The target was a DUF4404 family protein from Paraperlucidibaca.

Target sequence: MSIQEMNRKMAEWRASMDAHALEPQQRKVMEESMDAMALQFRSNQPPSAEAFESELHRLEMMWAADHPLLATIITETLRRLSAMGI

Starting nanobody, numbered sequentially along the chain: QVQLVESGGGSVQAGGSLRLSCAASGNTDIIAVMGWFRQGPGKEREGVASIITSDGTTYYTDSVKGRFTISQDNAKNTIYLQMNSLKPEDTAMYFCAGALLIEAGLLNPANYDYWGRGTQVTVSS

Predicted starting complex, target first:
Amino acid sequence: MSIQEMNRKMAEWRASMDAHALEPQQRKVMEESMDAMALQFRSNQPPSAEAFESELHRLEMMWAADHPLLATIITETLRRLSAMGI
Amino acid sequence: QVQLVESGGGSVQAGGSLRLSCAASGNTDIIAVMGWFRQGPGKEREGVASIITSDGTTYYTDSVKGRFTISQDNAKNTIYLQMNSLKPEDTAMYFCAGALLIEAGLLNPANYDYWGRGTQVTVSS
Repeated sequence: MSIQEMNRKMAEWRASMDAHALEPQQRKVMEESMDAMALQFRSNQPPSAEAFESELHRLEMMWAADHPLLATIITETLRRLSAMGI
Repeated sequence: QVQLVESGGGSVQAGGSLRLSCAASGNTDIIAVMGWFRQGPGKEREGVASIITSDGTTYYTDSVKGRFTISQDNAKNTIYLQMNSLKPEDTAMYFCAGALLIEAGLLNPANYDYWGRGTQVTVSS
């Protein structure tokens, strides 16, 4: 995945997060996940578009019961990415 | 290879206004975030404002909200910082910076890859 494509996906994720009023601890958890994704890109093995979306689905499933607002942000991110065709 | 050149610094009385400019040149297509940072005497460099170049989304540190505005002119590869209602505590060297990757900390200087040499802003009481 190119740096330009990665940045477009990260921008949609951030936009979804910024659309919600998160408590400080909730925001920290989401930001740590975003930084973990960015770190994968800065390594020598940047994620594929499929791997990026698979990780978002994993986070959505992991948070669905105990962190519903965080899971909602991920669902919204996936919807935005689908609408863009990426 | 990106070069950033700040301009517009100077001296002004408290309550005054200044507009900083930062012209980017070289391989500017790779820059995803542009930001303004400042460093006062004996202080660490701190983020002031940033903008995501693709969609124009802006972020500000709390102490400048409502007084400072970051904006961009993509046709000129230039960002601006409009500084209104200036206070003596705004006195600092102001740096333009560019980041290759959108990360969570958009006002964190550690996340920026390219830096200008800075322009001095001095606000007298």

All structures and binding outcomes here were computed from models of the complex, and none was measured.

## Step 1: position 103

The first substitution was E to Y at position 103, in CDR3. The glutamate formed a salt bridge with target R42, lay against A38 and near the like-charged D35, and hydrogen-bonded to R14 through its backbone. Following the substitution, the complex was predicted to be less stable, so the starting design remained the incumbent, the best design so far. The variant had no reliable pose, but a bulky ring may have crowded the target helix.

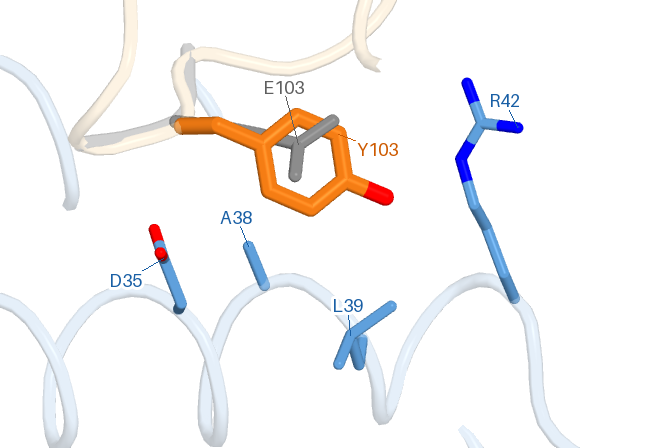
E to Y at position 103 near target D35, A38 and R42, with the old side chain gray, the new one orange and target residues blue. In every panel, a dashed line is a polar contact in that particular model; the text goes by what most predictions agree on, which may be fewer bonds.

## Step 2: position 106

Next came L to Y at position 106, a CDR3 leucine resting against target R14. Per the model, this probably lowered affinity sharply, and it was discarded. No dependable pose emerged. Leucine can lie along the hydrocarbon stem of an arginine, and the larger tyrosine perhaps could not fit the same space.

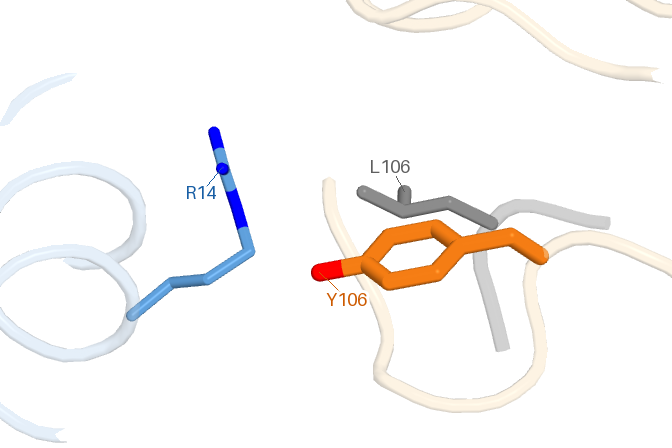
L to Y at position 106 beside target R14.

## Step 3: position 104

This step tried A to N at position 104. The CDR3 alanine touched target E31, while its backbone hydrogen-bonded to R14 and D35. The predicted effect was that binding got much weaker, and the incumbent stood. The variant's placement was uncertain, but with the backbone held so close to the target, a larger polar side chain may have lacked room.

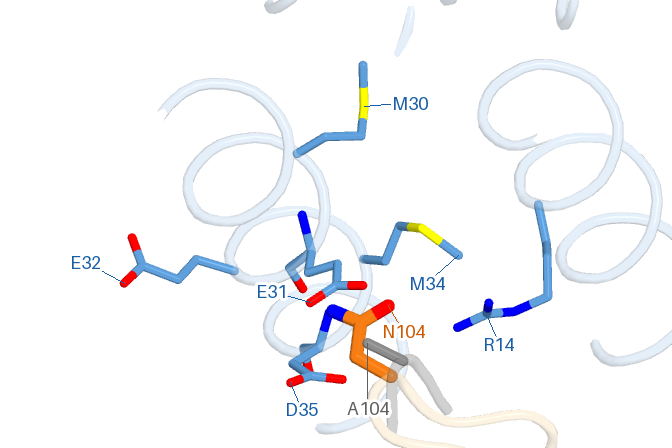
A to N at position 104, laid onto the earlier design's pose, among target R14, E31, M34 and D35.

## Step 4: positions 32 and 100

A to G at position 32, in CDR1, was paired with L to I at position 100, in CDR3. Both original residues met target N7, the alanine by packing and the leucine by a backbone hydrogen bond. The pair decreased the binder's predicted affinity and was dropped. No trustworthy pose resulted. Glycine's flexibility or isoleucine's branching near the backbone could have disturbed the loops, but their effects were not separated.

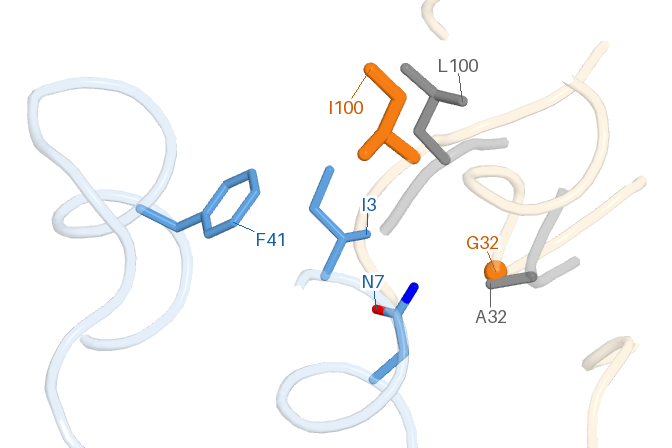
A to G at position 32 and L to I at position 100, with target I3, N7 and F41.

## Step 5: positions 103 and 104

E to K at position 103 came with A to E at position 104, replacing the residues that touched target R42 and E31, respectively. The combination was predicted to be highly detrimental to binding and was rejected. The model could not place it confidently. On the old pose, lysine would approach the positive R42 and glutamate the negative E31 and D35, so repulsion or crowding at either position was plausible.

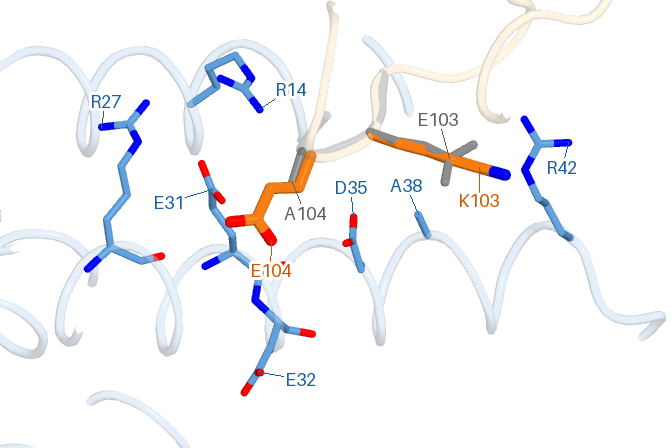
E to K at position 103 and A to E at position 104, laid onto the earlier design's pose, near target E31, D35 and R42.

## Step 6: position 59

In CDR2, the substitution was Y to R at position 59. The tyrosine leaned on target R14 and hydrogen-bonded to D18. Afterward the modelled complex was less stable, and the tyrosine stayed. The new contacts could not be established. Although arginine might have paired with D18, its positive charge may have been unwelcome beside R14.

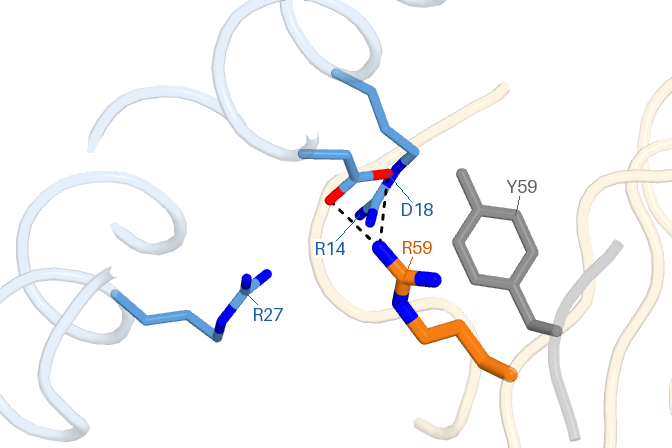
Y to R at position 59 with target R14, D18 and R27.

## Step 7: position 105

This step made G to R at position 105, where the CDR3 glycine only grazed target R14. Per the model, it probably boosted affinity, and the variant became the incumbent. The arginine formed a salt bridge with target D35. Elsewhere, binder Y59 gained a hydrogen bond to R14 and binder A104 met target M34, while binder A32 lost its packing against N7. A long, positive side chain likely suited this acidic stretch of helix.

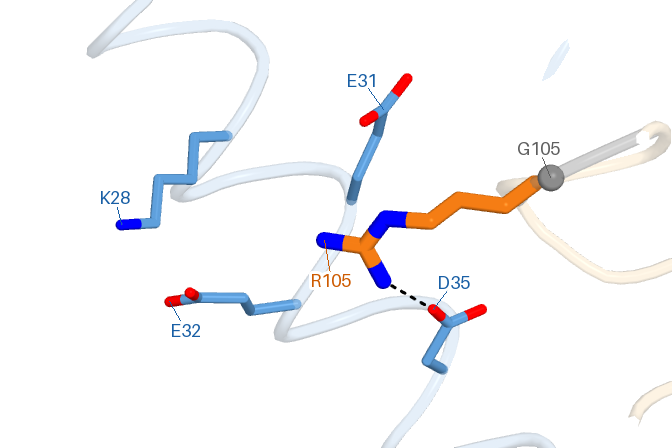
G to R at position 105 facing target E31, E32 and D35.

## Step 8: positions 100 and 101

L to I at position 100 was combined with L to I at position 101. Binder L100 made the backbone bond to target N7, and L101 nestled against target M6, A38 and R42. Binding was predicted to get far weaker, so both leucines stayed. No credible pose was obtained. Isoleucine is similarly hydrophobic but branches closer to the backbone, suggesting that shape mattered at one or both positions.

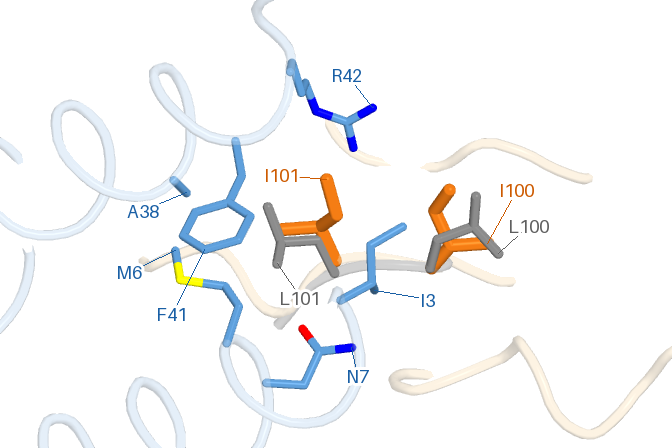
L to I at positions 100 and 101, with target M6, N7, A38, F41 and R42.

## Step 9: positions 59 and 106

Y to W at position 59 accompanied L to V at position 106. Both old residues lay against target R14, and the tyrosine also hydrogen-bonded to R14 and D18. Together the substitutions greatly decreased predicted affinity and were set aside. The pose was unresolved. Tryptophan's bulk or valine's shorter reach may have spoiled the fit around R14.

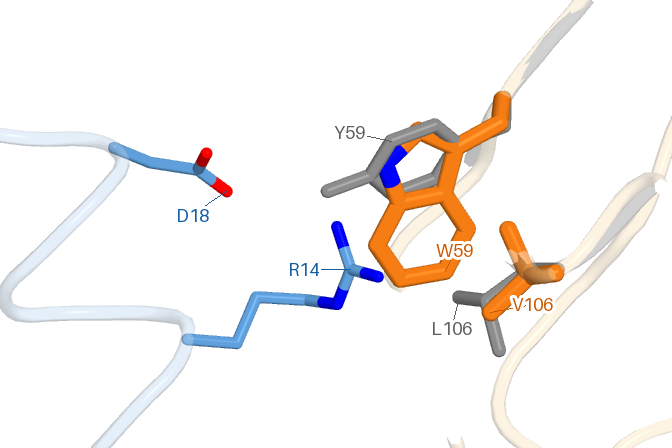
Y to W at position 59 and L to V at position 106, with target R14 and D18.

## Step 10: positions 32 and 106

Here A to F at position 32 joined L to V at position 106. The alanine now only brushed target N7, while the leucine rested on R14. This pair was predicted to be very harmful to binding, leaving the incumbent unchanged. The binder had no settled placement. Valine was common to this step and the previous one, which made it a suspect, though phenylalanine could also have crowded N7.

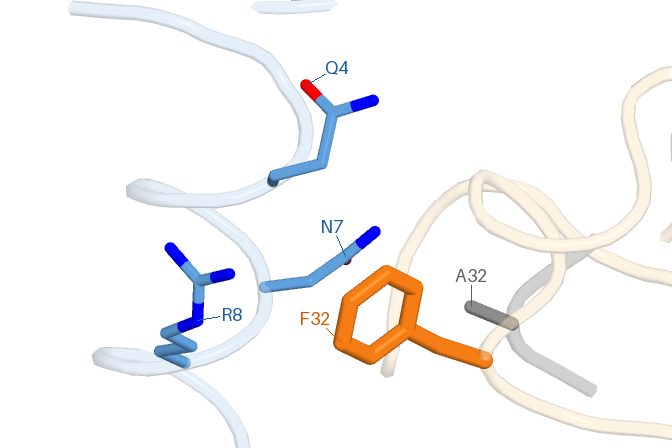
A to F at position 32 near target Q4, N7 and R8.

## Step 11: positions 52 and 100

I to D at position 52, in CDR2, came with L to S at position 100. The isoleucine had marginal contact with target R14, and the leucine's backbone bonded to N7. With these substitutions, the computed complex was much less stable, and neither was kept. No reliable pose was available to explain this. Both exchanged hydrophobic side chains for polar ones, possibly removing support for the binding loops.

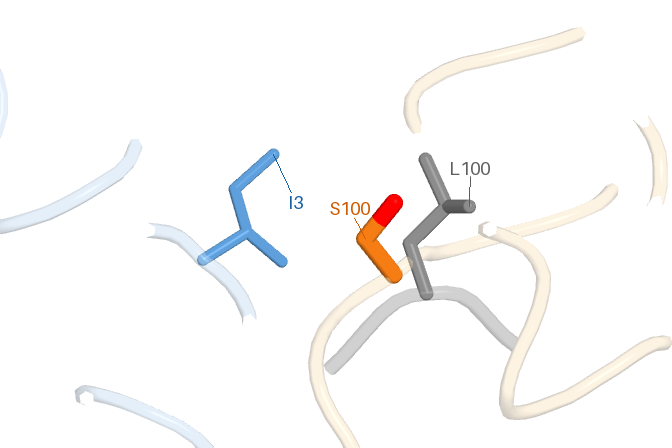
L to S at position 100 near target I3.

## Step 12: position 106

The substitution was L to D at position 106, again replacing the leucine against target R14. Per the model, affinity probably fell steeply, and the leucine was retained. The variant could not be placed with confidence. Aspartate might have attracted arginine, but the results with tyrosine, valine and aspartate together suggested a need for leucine's particular nonpolar shape.

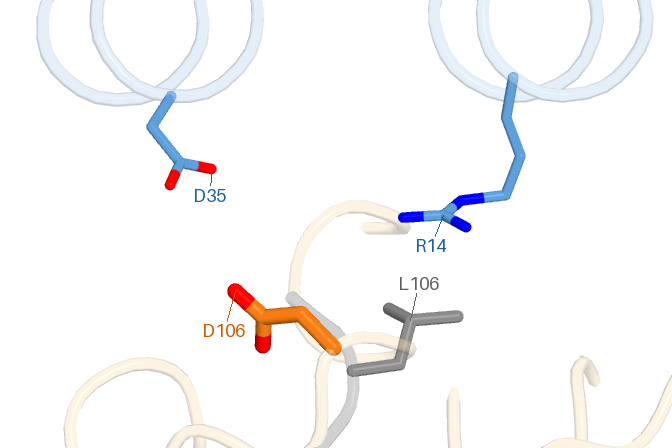
L to D at position 106, laid onto the earlier design's pose, with target R14 and D35.

## Step 13: position 101

This step tried L to F at position 101, the leucine tucked against target M6, A38 and R42. The computed effect was that binding became much weaker, and the incumbent held. The resulting pose was too uncertain to read. Phenylalanine preserved hydrophobicity, so its broad, rigid ring was probably a poor match for the space between the target's helices.

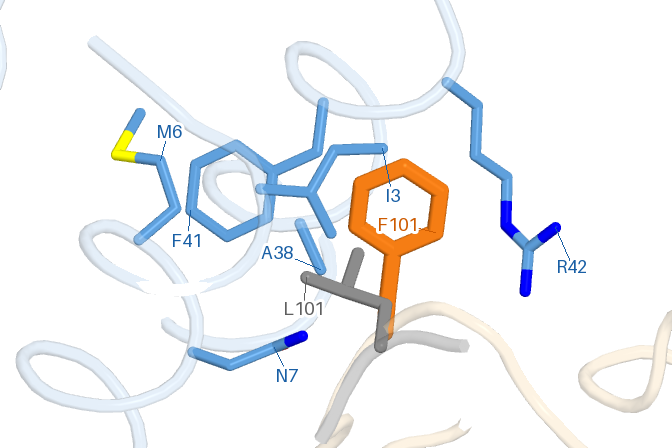
L to F at position 101 among target M6, A38, F41 and R42.

## Step 14: positions 59 and 103

Y to D at position 59 was paired with E to A at position 103. The tyrosine bonded to target R14 and D18, while the glutamate bridged to R42, touched A38 and sat near D35. The pair increased the binder's predicted affinity and gave a new incumbent.

Binder D59 made no steady target contact, and A103 kept only the backbone bond to R14. Binder I52 now lay against R14 and binder R105 against target E31 and E32, while binder I102 lost its packing with target M10. Relieving repulsion from D35 may have outweighed the lost salt bridge, but neither substitution could be credited alone.

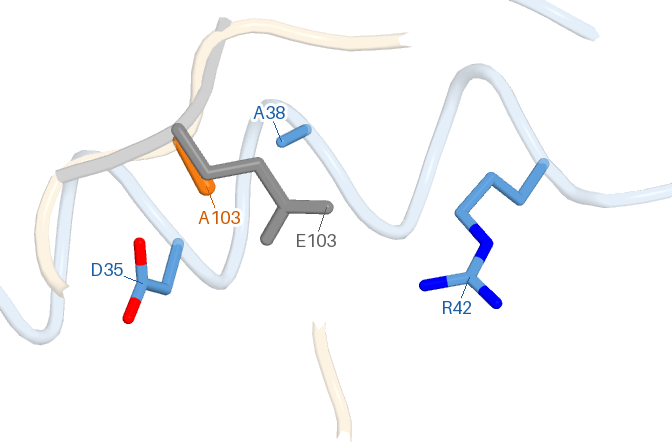
E to A at position 103 with target D35, A38 and R42.

## Step 15: position 105

Next was R to G at position 105, restoring the original residue. The arginine lay along target E31, E32 and D35, engaging D35 through both a salt bridge and a backbone hydrogen bond. The reversion was predicted to be strongly detrimental to binding, so arginine stayed.

Glycine scarcely reached D35. Binder I102 regained M10, but binder I52 lost its packing against R14, and binder L101 and A110 lost contacts with R42. The arginine thus appeared to steady the wider interface.

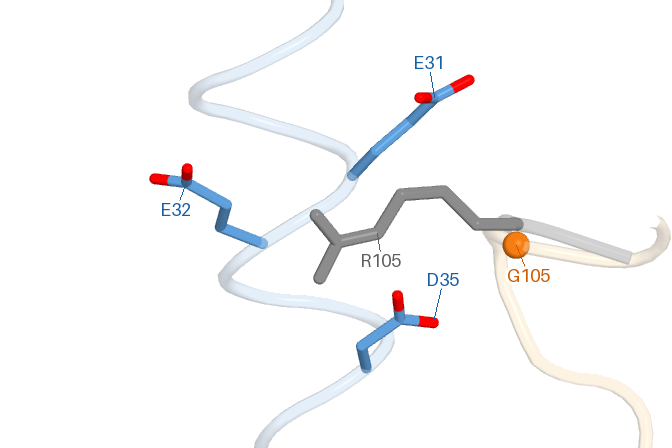
R to G at position 105 with target E31, E32 and D35.

## Step 16: position 111

The substitution was N to K at position 111, a CDR3 asparagine in faint contact with target D35 and R42. Following it, the complex was predicted to be more stable, and the variant became the incumbent.

The lysine formed a salt bridge with D35, and binder I102 again met M10. Binder R105 lost its packing against D35 but kept its salt bridge, and binder A110 lost its backbone bond to R42. Additional positive charge likely complemented the acidic patch.

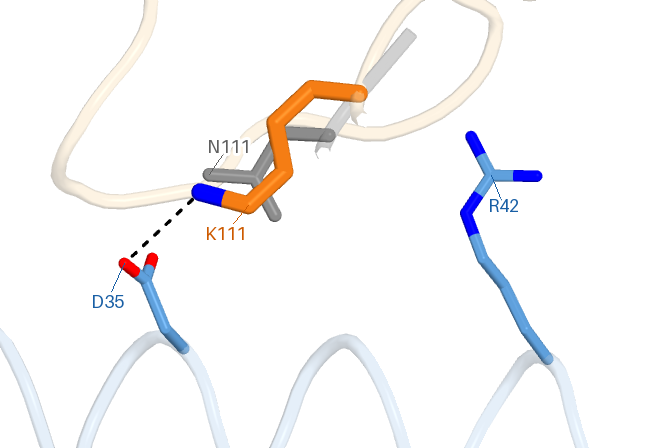
N to K at position 111 near target D35 and R42.

## The final design

The best design overall carried Y to D at position 59, E to A at position 103, G to R at position 105 and N to K at position 111. It had a confidently modelled interface and was predicted to bind far better than the start.

Final sequence: QVQLVESGGGSVQAGGSLRLSCAASGNTDIIAVMGWFRQGPGKEREGVASIITSDGTTDYTDSVKGRFTISQDNAKNTIYLQMNSLKPEDTAMYFCAGALLIAARLLNPAKYDYWGRGTQVTVSS

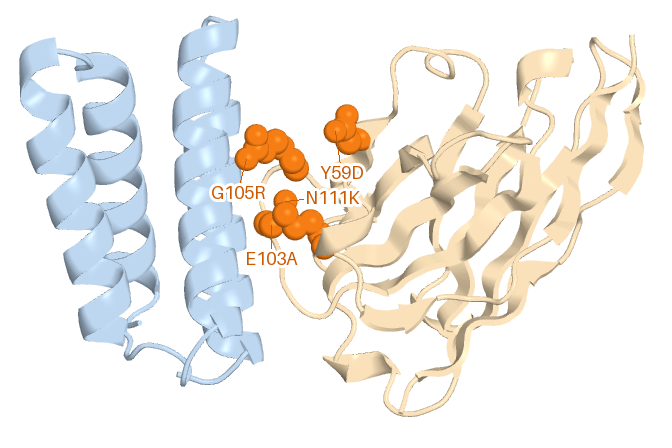
The whole final complex, with the target pale blue, the binder pale orange and side chains that differ from the start as orange spheres.

## What the predictions favored

The predictions favored a CDR3 lying across the target's helices, held by backbone hydrogen bonds from binder L100 and I102 to target N7, from A103 and A104 to R14, and from A104 and R105 to D35. Aliphatic side chains supplied the packing: binder L101 against target M6, A38, F41 and R42, I102 against N7 and M10, and I52 against R14. Leucine was preferred at binder position 106 and apparently at 100, which was never changed alone, and the small alanine at 104. Alanine also served at 103, though it was tested only alongside aspartate at 59.

The clearest predicted gains came from long, positive side chains at binder positions 105 and 111, directed at the target's acidic patch around D35, while binder D113 kept its salt bridge with target R42. The predictions argued against aromatic rings at binder positions 101, 103 and 106, larger polar residues at 104, aspartate at 106, and arginine at 59 beside target R14.